# A nanobody against the helical face of yeast RAM2

The binder covered a helical surface of RAM2, the alpha subunit shared by protein farnesyltransferase and geranylgeranyltransferase type-1 in Saccharomyces cerevisiae. Acidic and basic side chains lay there beside a nonpolar patch.

Target sequence: MEEYDYSDVKPLPIETDLQDELCRIMYTEDYKRLMGLARALISLNELSPRALQLTAEIIDVAPAFYTIWNYRFNIVRHMMSESEDTVLYLNKELDWLDEVTLNNPKNYQIWSYRQSLLKLHPSPSFKRELPILKLMIDDDSKNYHVWSYRKWCCLFFSDFQHELAYASDLIETDIYNNSAWTHRMFYWVNAKDVISKVELADELQFIMDKIQLVPQNISPWTYLRGFQELFHDRLQWDSKVVDFATTFIGDVLSLPIGSPEDLPEIESSYALEFLAYHWGADPCTRDNAVKAYSLLAIKYDPIRKNLWHHKINNLN

Starting nanobody (VHH): QVQLVESGGGMVQPGGSLRLSCAASGYIFSIYAMSWVRRAPGKGPEWVSTISGSGGSTSYADSVKGRFTISRDNAKNTLYLQMNSLKPEDTALYYCARDLTTYYDSSGSEFDYWGQGTQVTVSS

This is the structural model for those sequences.
Amino acid sequence: MEEYDYSDVKPLPIETDLQDELCRIMYTEDYKRLMGLARALISLNELSPRALQLTAEIIDVAPAFYTIWNYRFNIVRHMMSESEDTVLYLNKELDWLDEVTLNNPKNYQIWSYRQSLLKLHPSPSFKRELPILKLMIDDDSKNYHVWSYRKWCCLFFSDFQHELAYASDLIETDIYNNSAWTHRMFYWVNAKDVISKVELADELQFIMDKIQLVPQNISPWTYLRGFQELFHDRLQWDSKVVDFATTFIGDVLSLPIGSPEDLPEIESSYALEFLAYHWGADPCTRDNAVKAYSLLAIKYDPIRKNLWHHKINNLN
Amino acid sequence: QVQLVESGGGMVQPGGSLRLSCAASGYIFSIYAMSWVRRAPGKGPEWVSTISGSGGSTSYADSVKGRFTISRDNAKNTLYLQMNSLKPEDTALYYCARDLTTYYDSSGSEFDYWGQGTQVTVSS
Repeated sequence: MEEYDYSDVKPLPIETDLQDELCRIMYTEDYKRLMGLARALISLNELSPRALQLTAEIIDVAPAFYTIWNYRFNIVRHMMSESEDTVLYLNKELDWLDEVTLNNPKNYQIWSYRQSLLKLHPSPSFKRELPILKLMIDDDSKNYHVWSYRKWCCLFFSDFQHELAYASDLIETDIYNNSAWTHRMFYWVNAKDVISKVELADELQFIMDKIQLVPQNISPWTYLRGFQELFHDRLQWDSKVVDFATTFIGDVLSLPIGSPEDLPEIESSYALEFLAYHWGADPCTRDNAVKAYSLLAIKYDPIRKNLWHHKINNLN
Repeated sequence: QVQLVESGGGMVQPGGSLRLSCAASGYIFSIYAMSWVRRAPGKGPEWVSTISGSGGSTSYADSVKGRFTISRDNAKNTLYLQMNSLKPEDTALYYCARDLTTYYDSSGSEFDYWGQGTQVTVSS
């Protein structure tokens, strides 16, 4: 444990408005001491090992305090420039940050600070980032900040080589994980300039296989719609995806629209929604779209009936 | 501060056994793969064995398969190498290393921290 002497430092009191005064009333004496020392060292522009340690102590008790993260960054930047081994210095800071992350799994400022460290790093490594990313996703597979940071890493390193397999593994573990589906789309949008017809055919088959397993899962239906919109292969896919989606709604479109009691169960309301969207894009199939939206409003998704009525009105 | 400290080396006759330990500190041990690497006199480094962060996946160099067992205790932050049926050619300085490799791939292994090593000498 590093214990530093601050006897030469005169702690500065808090100069705050009423809101900050209420926060001071709630603070411990130790917190007041740490913050007083920090204000003094910041005013002196002291970029030293004791100042670095002080920021770590404050982050431990108040990890959301932006000013301390910024001060720590300035200290790290200064001290690394004086270090014989800049890479080792920054890797040690990243190791410290991993431990802070473990103790503060919901803190988003950690990931912003981590980006700043990688930008400063003379030899950053995506492989070095993967262990903490895996830990945090295993703890909460829908943590938006961690997924955002992983996407930033892919772009920063220009490295997507493992991302399709990673997204696939997470979908195999939990087919409902929308963050994994979203990351799979991120891969196709960003990883390649040109996507082959074989790759597109394989991806369509992947989507259809996952829908077949759990037809009432919104994630792959939303993904399918987005994938078609982004890659403009409608003529090659349109009859195939329409035929596929139709298998999940049976004969419901051939029945008269009556009361909900007269309509059969279907395997997927999202299939019906997908078909309505598809048919609504072409005046020749507009009547099919109107019927599909009507059925959603009446029976298959009545909670969103106002949305379906709005969609019908926009077709006119 | 990341530290890796090896122990358990020594002198042993051919056919004998040793158990190496590596005490890890200063990082989240359980999320990193760990490797044993050895350096025989007058030779470059030779990879020996790797274990995943969880301990669920292990791999070995052909020269040690069936004789060496890698293991870890994540509660004690300790990596182990059980070495049985030792041969004179196993004589080397043995290092534990933090391994950044996450998949089987052709990109190769990358180690970012090493210990000081523990000497293993197999001689009659």

All structures and outcomes here were predicted by computation, and none was checked by experiment. Numbering runs sequentially along each chain, not by an antibody scheme. Each step edited the working design, the best binder so far, and was compared with it.

## CDR1 beside the acidic patch

Step 1 made Y27->F/S109->P. In the binder, Y27 of CDR1 had only grazed target E99, and S109 of CDR3 had no stable target contact. The result was a probable loss of predicted binding, and the edits were dropped. The binder could not be placed with confidence; proline may have restricted the CDR3 backbone, although its effect was not isolated.

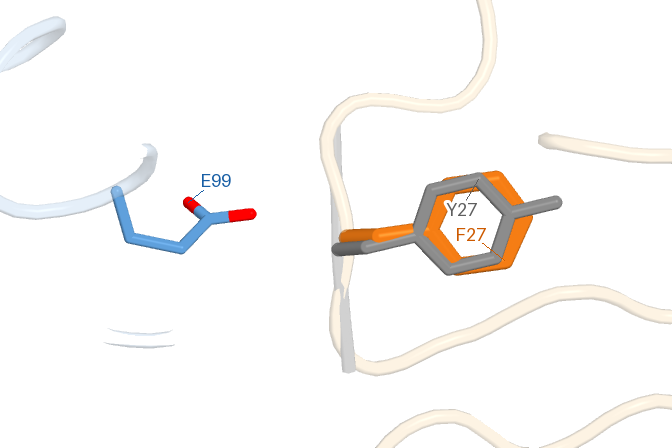
Y27->F near target E99, with the old side chain in gray, the new one in orange and target residues in blue. The close-ups each come from a single predicted structure, whose polar contacts are dashed; the text follows the consensus of the predictions, so the two can differ.

Step 2 paired the same removal of a hydroxyl near target E99 with an edit at a noncontacting CDR2 serine, Y27->F/S54->Y. The pair was predicted to diminish binding and was discarded. No reliable pose emerged to show whether the bulky new tyrosine was responsible.

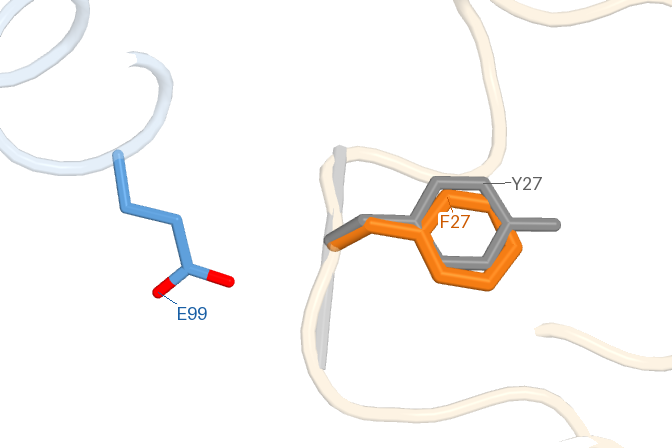
Y27->F in step 2, beside target E99.

Step 3 tried Y27->F/T101->G, the second edit replacing a CDR3 threonine that had no steady partner on the target. A predicted loss left the starting design in place. The binder's position was uncertain, possibly because glycine made the loop too flexible.

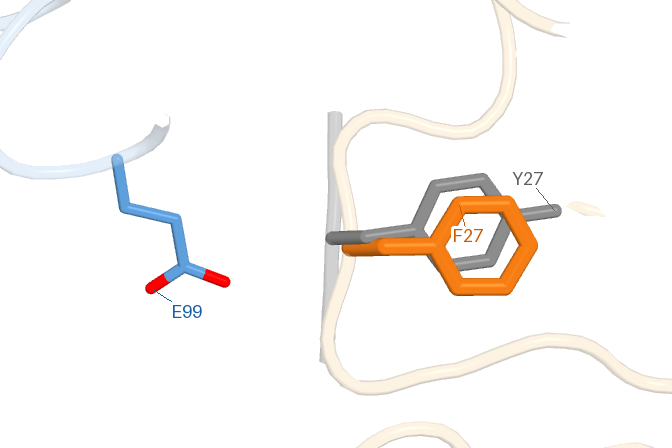
Y27->F in step 3, with target E99.

Step 4 made Y27->F/F111->Y, adding a hydroxyl to a CDR3 ring that had not engaged the target. Predicted binding was essentially unchanged, and neither edit was kept. Binder F27 still brushed target E99, while binder Y103 and Y104 gained hydrogen bonds to target D169. Phenylalanine thus seemed tolerable, which cast suspicion on its earlier companions.

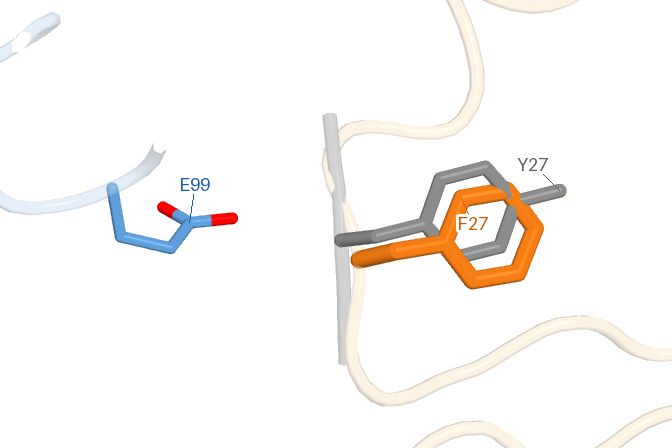
Y27->F in step 4, next to target E99.

Step 5 was the single edit I28->L, at a CDR1 isoleucine that had rested against target D98, E99 and L102. It was neutral in the prediction and was not adopted. Leucine retained only target L102, but new contacts elsewhere, including binder Y27 against target D95, may have compensated.

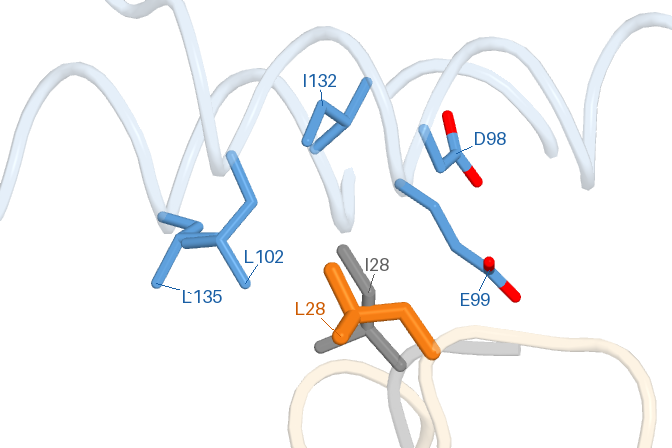
I28->L among target D98, E99, L102, I132 and L135.

## CDR1 and CDR3 around the nonpolar patch

Step 6 made T101->S/T102->E in CDR3. Of the two threonines, only T102 had touched the target, at L130. The pair brought a predicted gain and entered the working design. Neither new side chain held a steady contact, but binder Y103 settled against target L130 and P131, and binder Y104 against target K127. The benefit may therefore have come from repositioning the loop.

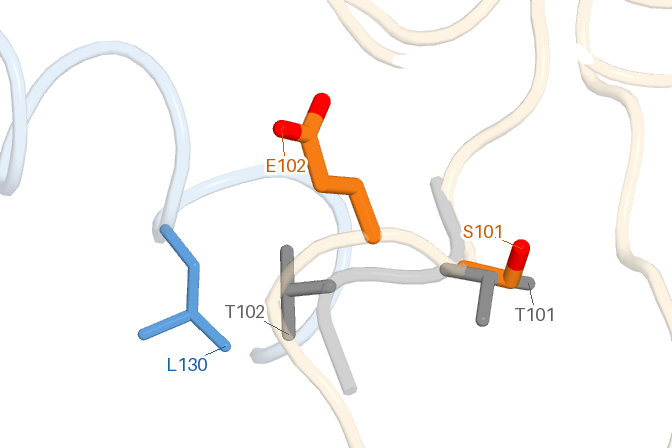
T101->S/T102->E near target L130.

Step 7 tried I28->W/S106->Q. Binder I28 had been lying against target D98 and L102, and binder S106 had formed a hydrogen bond to target K127. The predicted loss was large, and the edits were rejected. No dependable pose remained. Tryptophan might have crowded the target helix, or the longer glutamine might have broken the hydrogen bond.

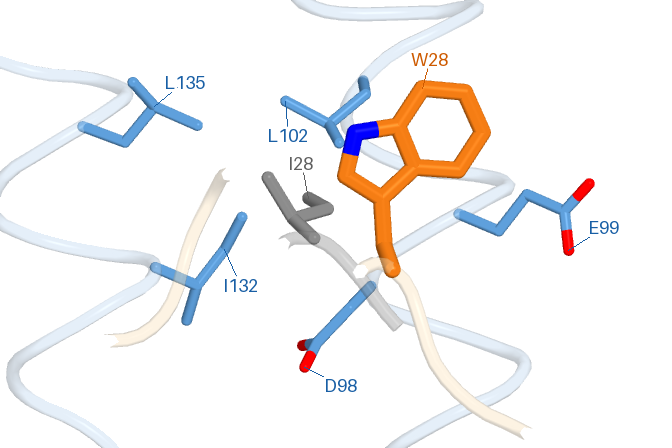
I28->W with target D98, E99, L102, I132 and L135.

Step 8, Y32->W/S101->T, enlarged a CDR1 ring that had leaned on target P131 and restored threonine at a noncontacting position. Predicted binding held level, so the working design stood. Binder W32 reached target R128 as well as P131, but CDR3 lost contacts with target D159 and H162, perhaps cancelling any benefit.

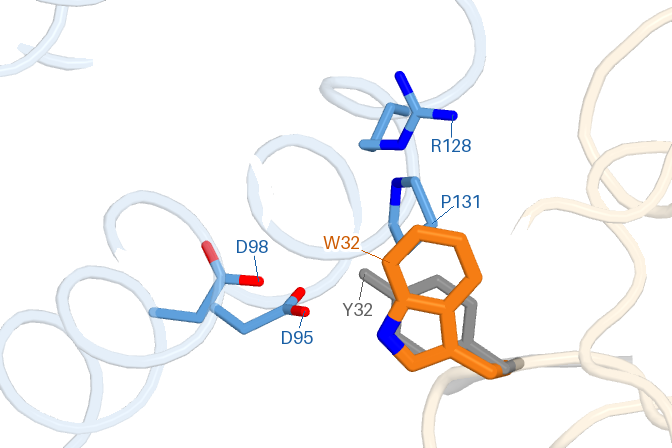
Y32->W beside target D95, D98, R128 and P131.

Step 9 combined I28->L/Y32->W/G56->S/E102->T. The isoleucine had touched target D98 and L102 and the tyrosine target P131, while the other two residues had no stable contacts. There was no appreciable predicted change, and the set was left behind. Binder L28 added target E99, the tryptophan added target R128, and the threonine regained target L130. Losses elsewhere, including binder Y103 against that same leucine, suggested an even trade.

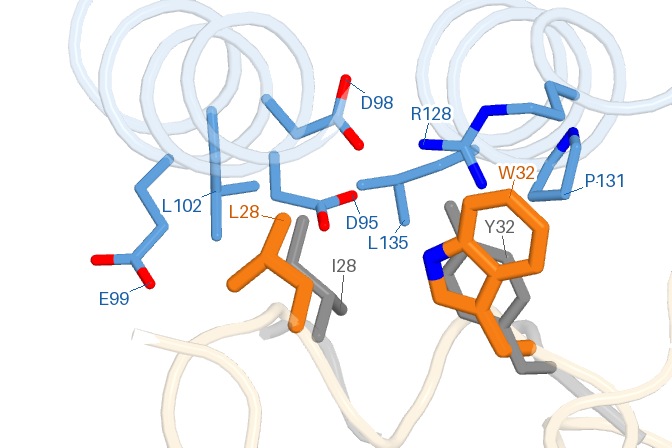
I28->L/Y32->W in step 9, with target residues including D98, E99, L102, R128 and P131.

Step 10 made I28->L/Y32->W/Y103->P. The CDR1 residues started from the same contacts, and binder Y103 had spanned target L130, P131 and K134. The combination was predicted to boost binding, and all three edits were carried forward. The leucine and tryptophan made the contacts seen in step 9. Proline had no steady target contact, but binder S101 gained a hydrogen bond to target K127. Proline may have stiffened CDR3 in a useful shape, though no variant tested it alone.

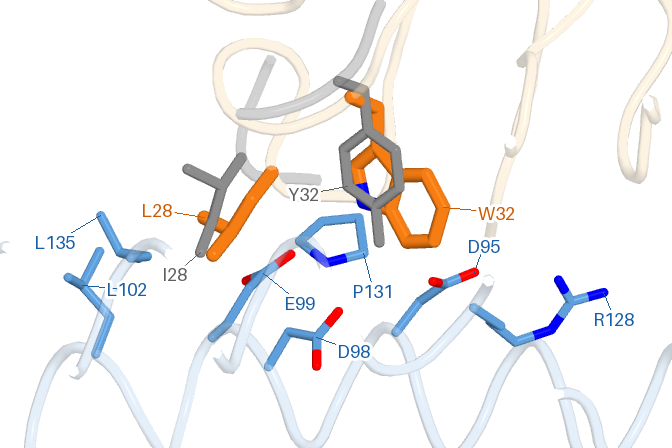
I28->L/Y32->W in step 10, with target residues including D98, E99, L102, R128 and P131.

## CDR2 and the edges of the site

Step 11 made G53->S/S54->E at two CDR2 residues that had no regular contact with the target. Predicted binding stayed about the same, and the edits were not retained. The replacements found no partners either, which probably explained why the added charge mattered so little.

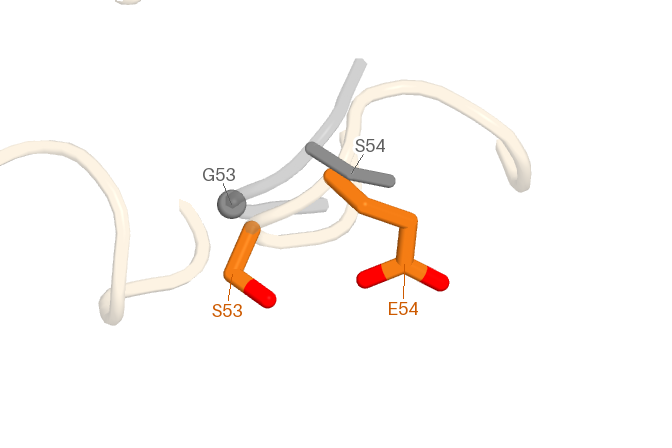
G53->S/S54->E, with no target residue near enough to be drawn.

Step 12 tested L28->H alone, where leucine had lain against target D98, E99 and L102. This gave a predicted loss, and leucine stayed. Histidine formed a hydrogen bond to target E99 and still met L102, but it left D98, and binder Y27 came away from target D95. An aliphatic side chain apparently fitted here better than a polar ring, even one that added a hydrogen bond.

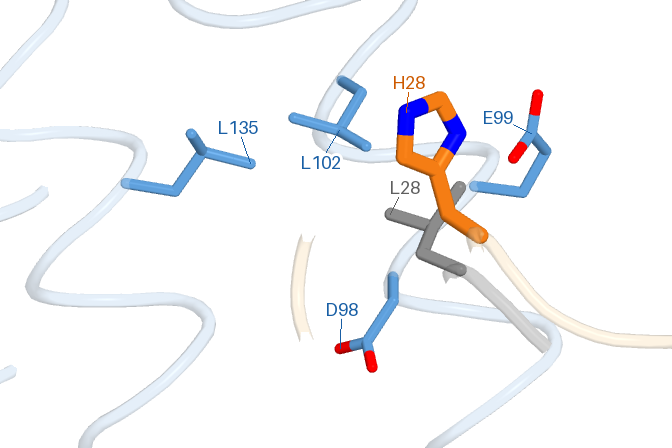
L28->H among target D98, E99, L102 and L135.

Step 13 made S52->R/E102->T/S106->A, at three binder positions that by then lacked steady target contacts. A predicted gain made this the working design. The arginine and alanine found no partners, and the threonine only skimmed target L130 and H162. Binder Y104, however, came to rest against target H162, A165 and Y166. Seating that ring plausibly outweighed the lost hydrogen bond from binder S101 to target K127, but no single edit could be credited.

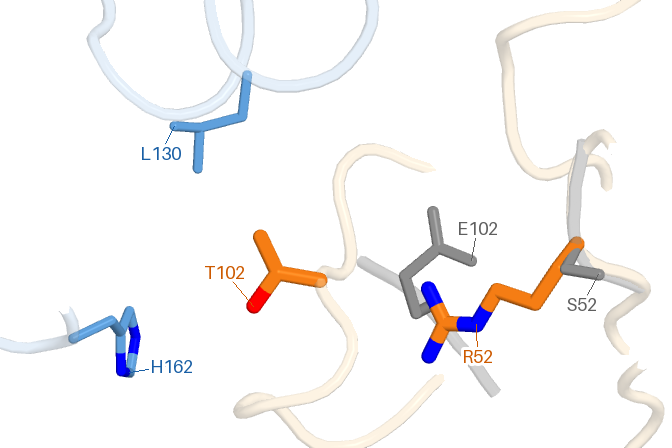
S52->R/E102->T with target L130 and H162, the old binder superimposed on the new pose.

## Around target D95

Step 14 tried Y27->F/S59->Y/S107->L. Binder Y27 had been resting on target D95, and neither serine had a stable contact. The outcome was neutral for predicted binding, and the edits were set aside. Phenylalanine kept the contact with target D95, again suggesting that the hydroxyl was dispensable, and the other two replacements did not engage the target.

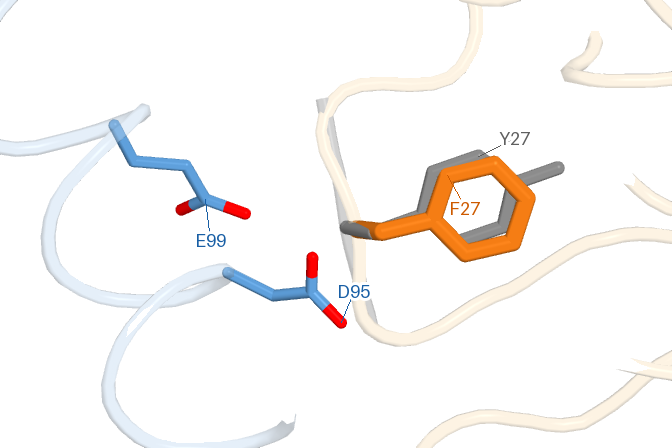
Y27->F beside target D95 and E99.

Step 15 made R98->W at the base of CDR3. The arginine had formed a salt bridge with target D95 while sitting near the like charge of target R128. The edit was predicted to diminish binding greatly and was not kept. The binder could no longer be placed reliably. Losing the salt bridge, adding a bulky ring, or both probably cost more than any relief from repulsion.

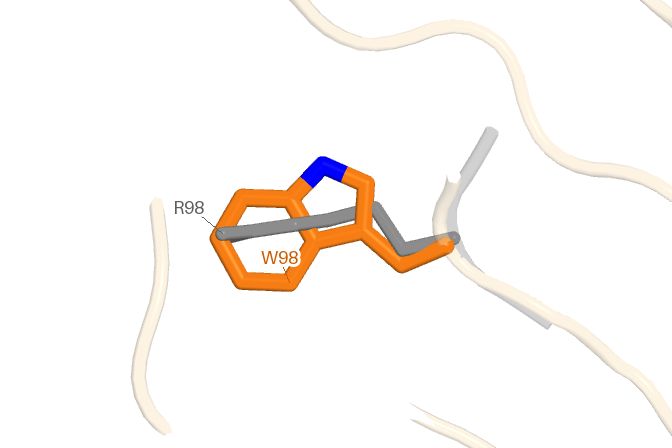
R98->W, with the old binder superimposed on the new pose and no target residue near enough to be drawn.

## The whole interface

The best design came from step 13 and differed from the start by I28->L/Y32->W/S52->R/T101->S/Y103->P/S106->A. It showed a large predicted gain over the starting nanobody, with an interface modelled at moderate confidence.

Final sequence: QVQLVESGGGMVQPGGSLRLSCAASGYLFSIWAMSWVRRAPGKGPEWVSTIRGSGGSTSYADSVKGRFTISRDNAKNTLYLQMNSLKPEDTALYYCARDLSTPYDASGSEFDYWGQGTQVTVSS

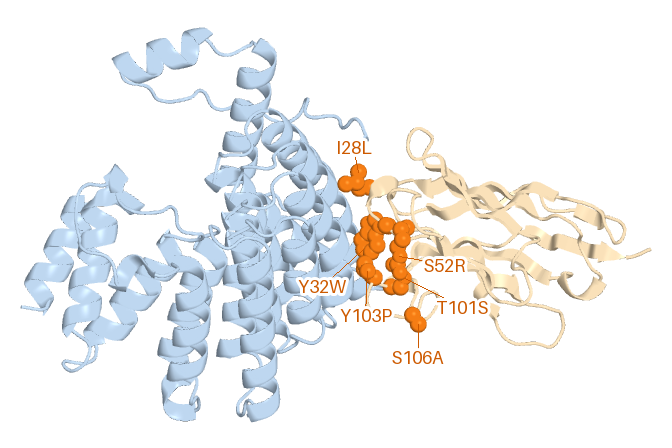
The final complex, with the target in pale blue, the binder in pale orange and side chains that differ from the start as orange spheres.

The predictions favored complementary charges around a nonpolar center. Binder R98 paired with target D95, which also took a hydrogen bond from binder Y113. The binder's acidic D105 and E110 met target K127, and binder D112 met target R128.

For packing, they favored leucine or isoleucine at binder position 28, against target D98 and L102, and accepted tyrosine or phenylalanine at binder position 27. Aliphatic binder I31 covered target P131, I132 and L135. An aromatic ring at binder position 32 lay on target P131, with tryptophan joining binder L100 against target R128. Binder Y104 supplied a ring for target H162, A165 and Y166 and a hydrogen bond to target D169.

Every predicted gain included CDR3 edits whose new side chains made little direct contact, so loop shape appeared to matter. The predictions argued against histidine at binder position 28 and tryptophan at 98. Less certainly, since these came with other edits, they also disfavored binder W28, Y54, G101, Q106 and P109.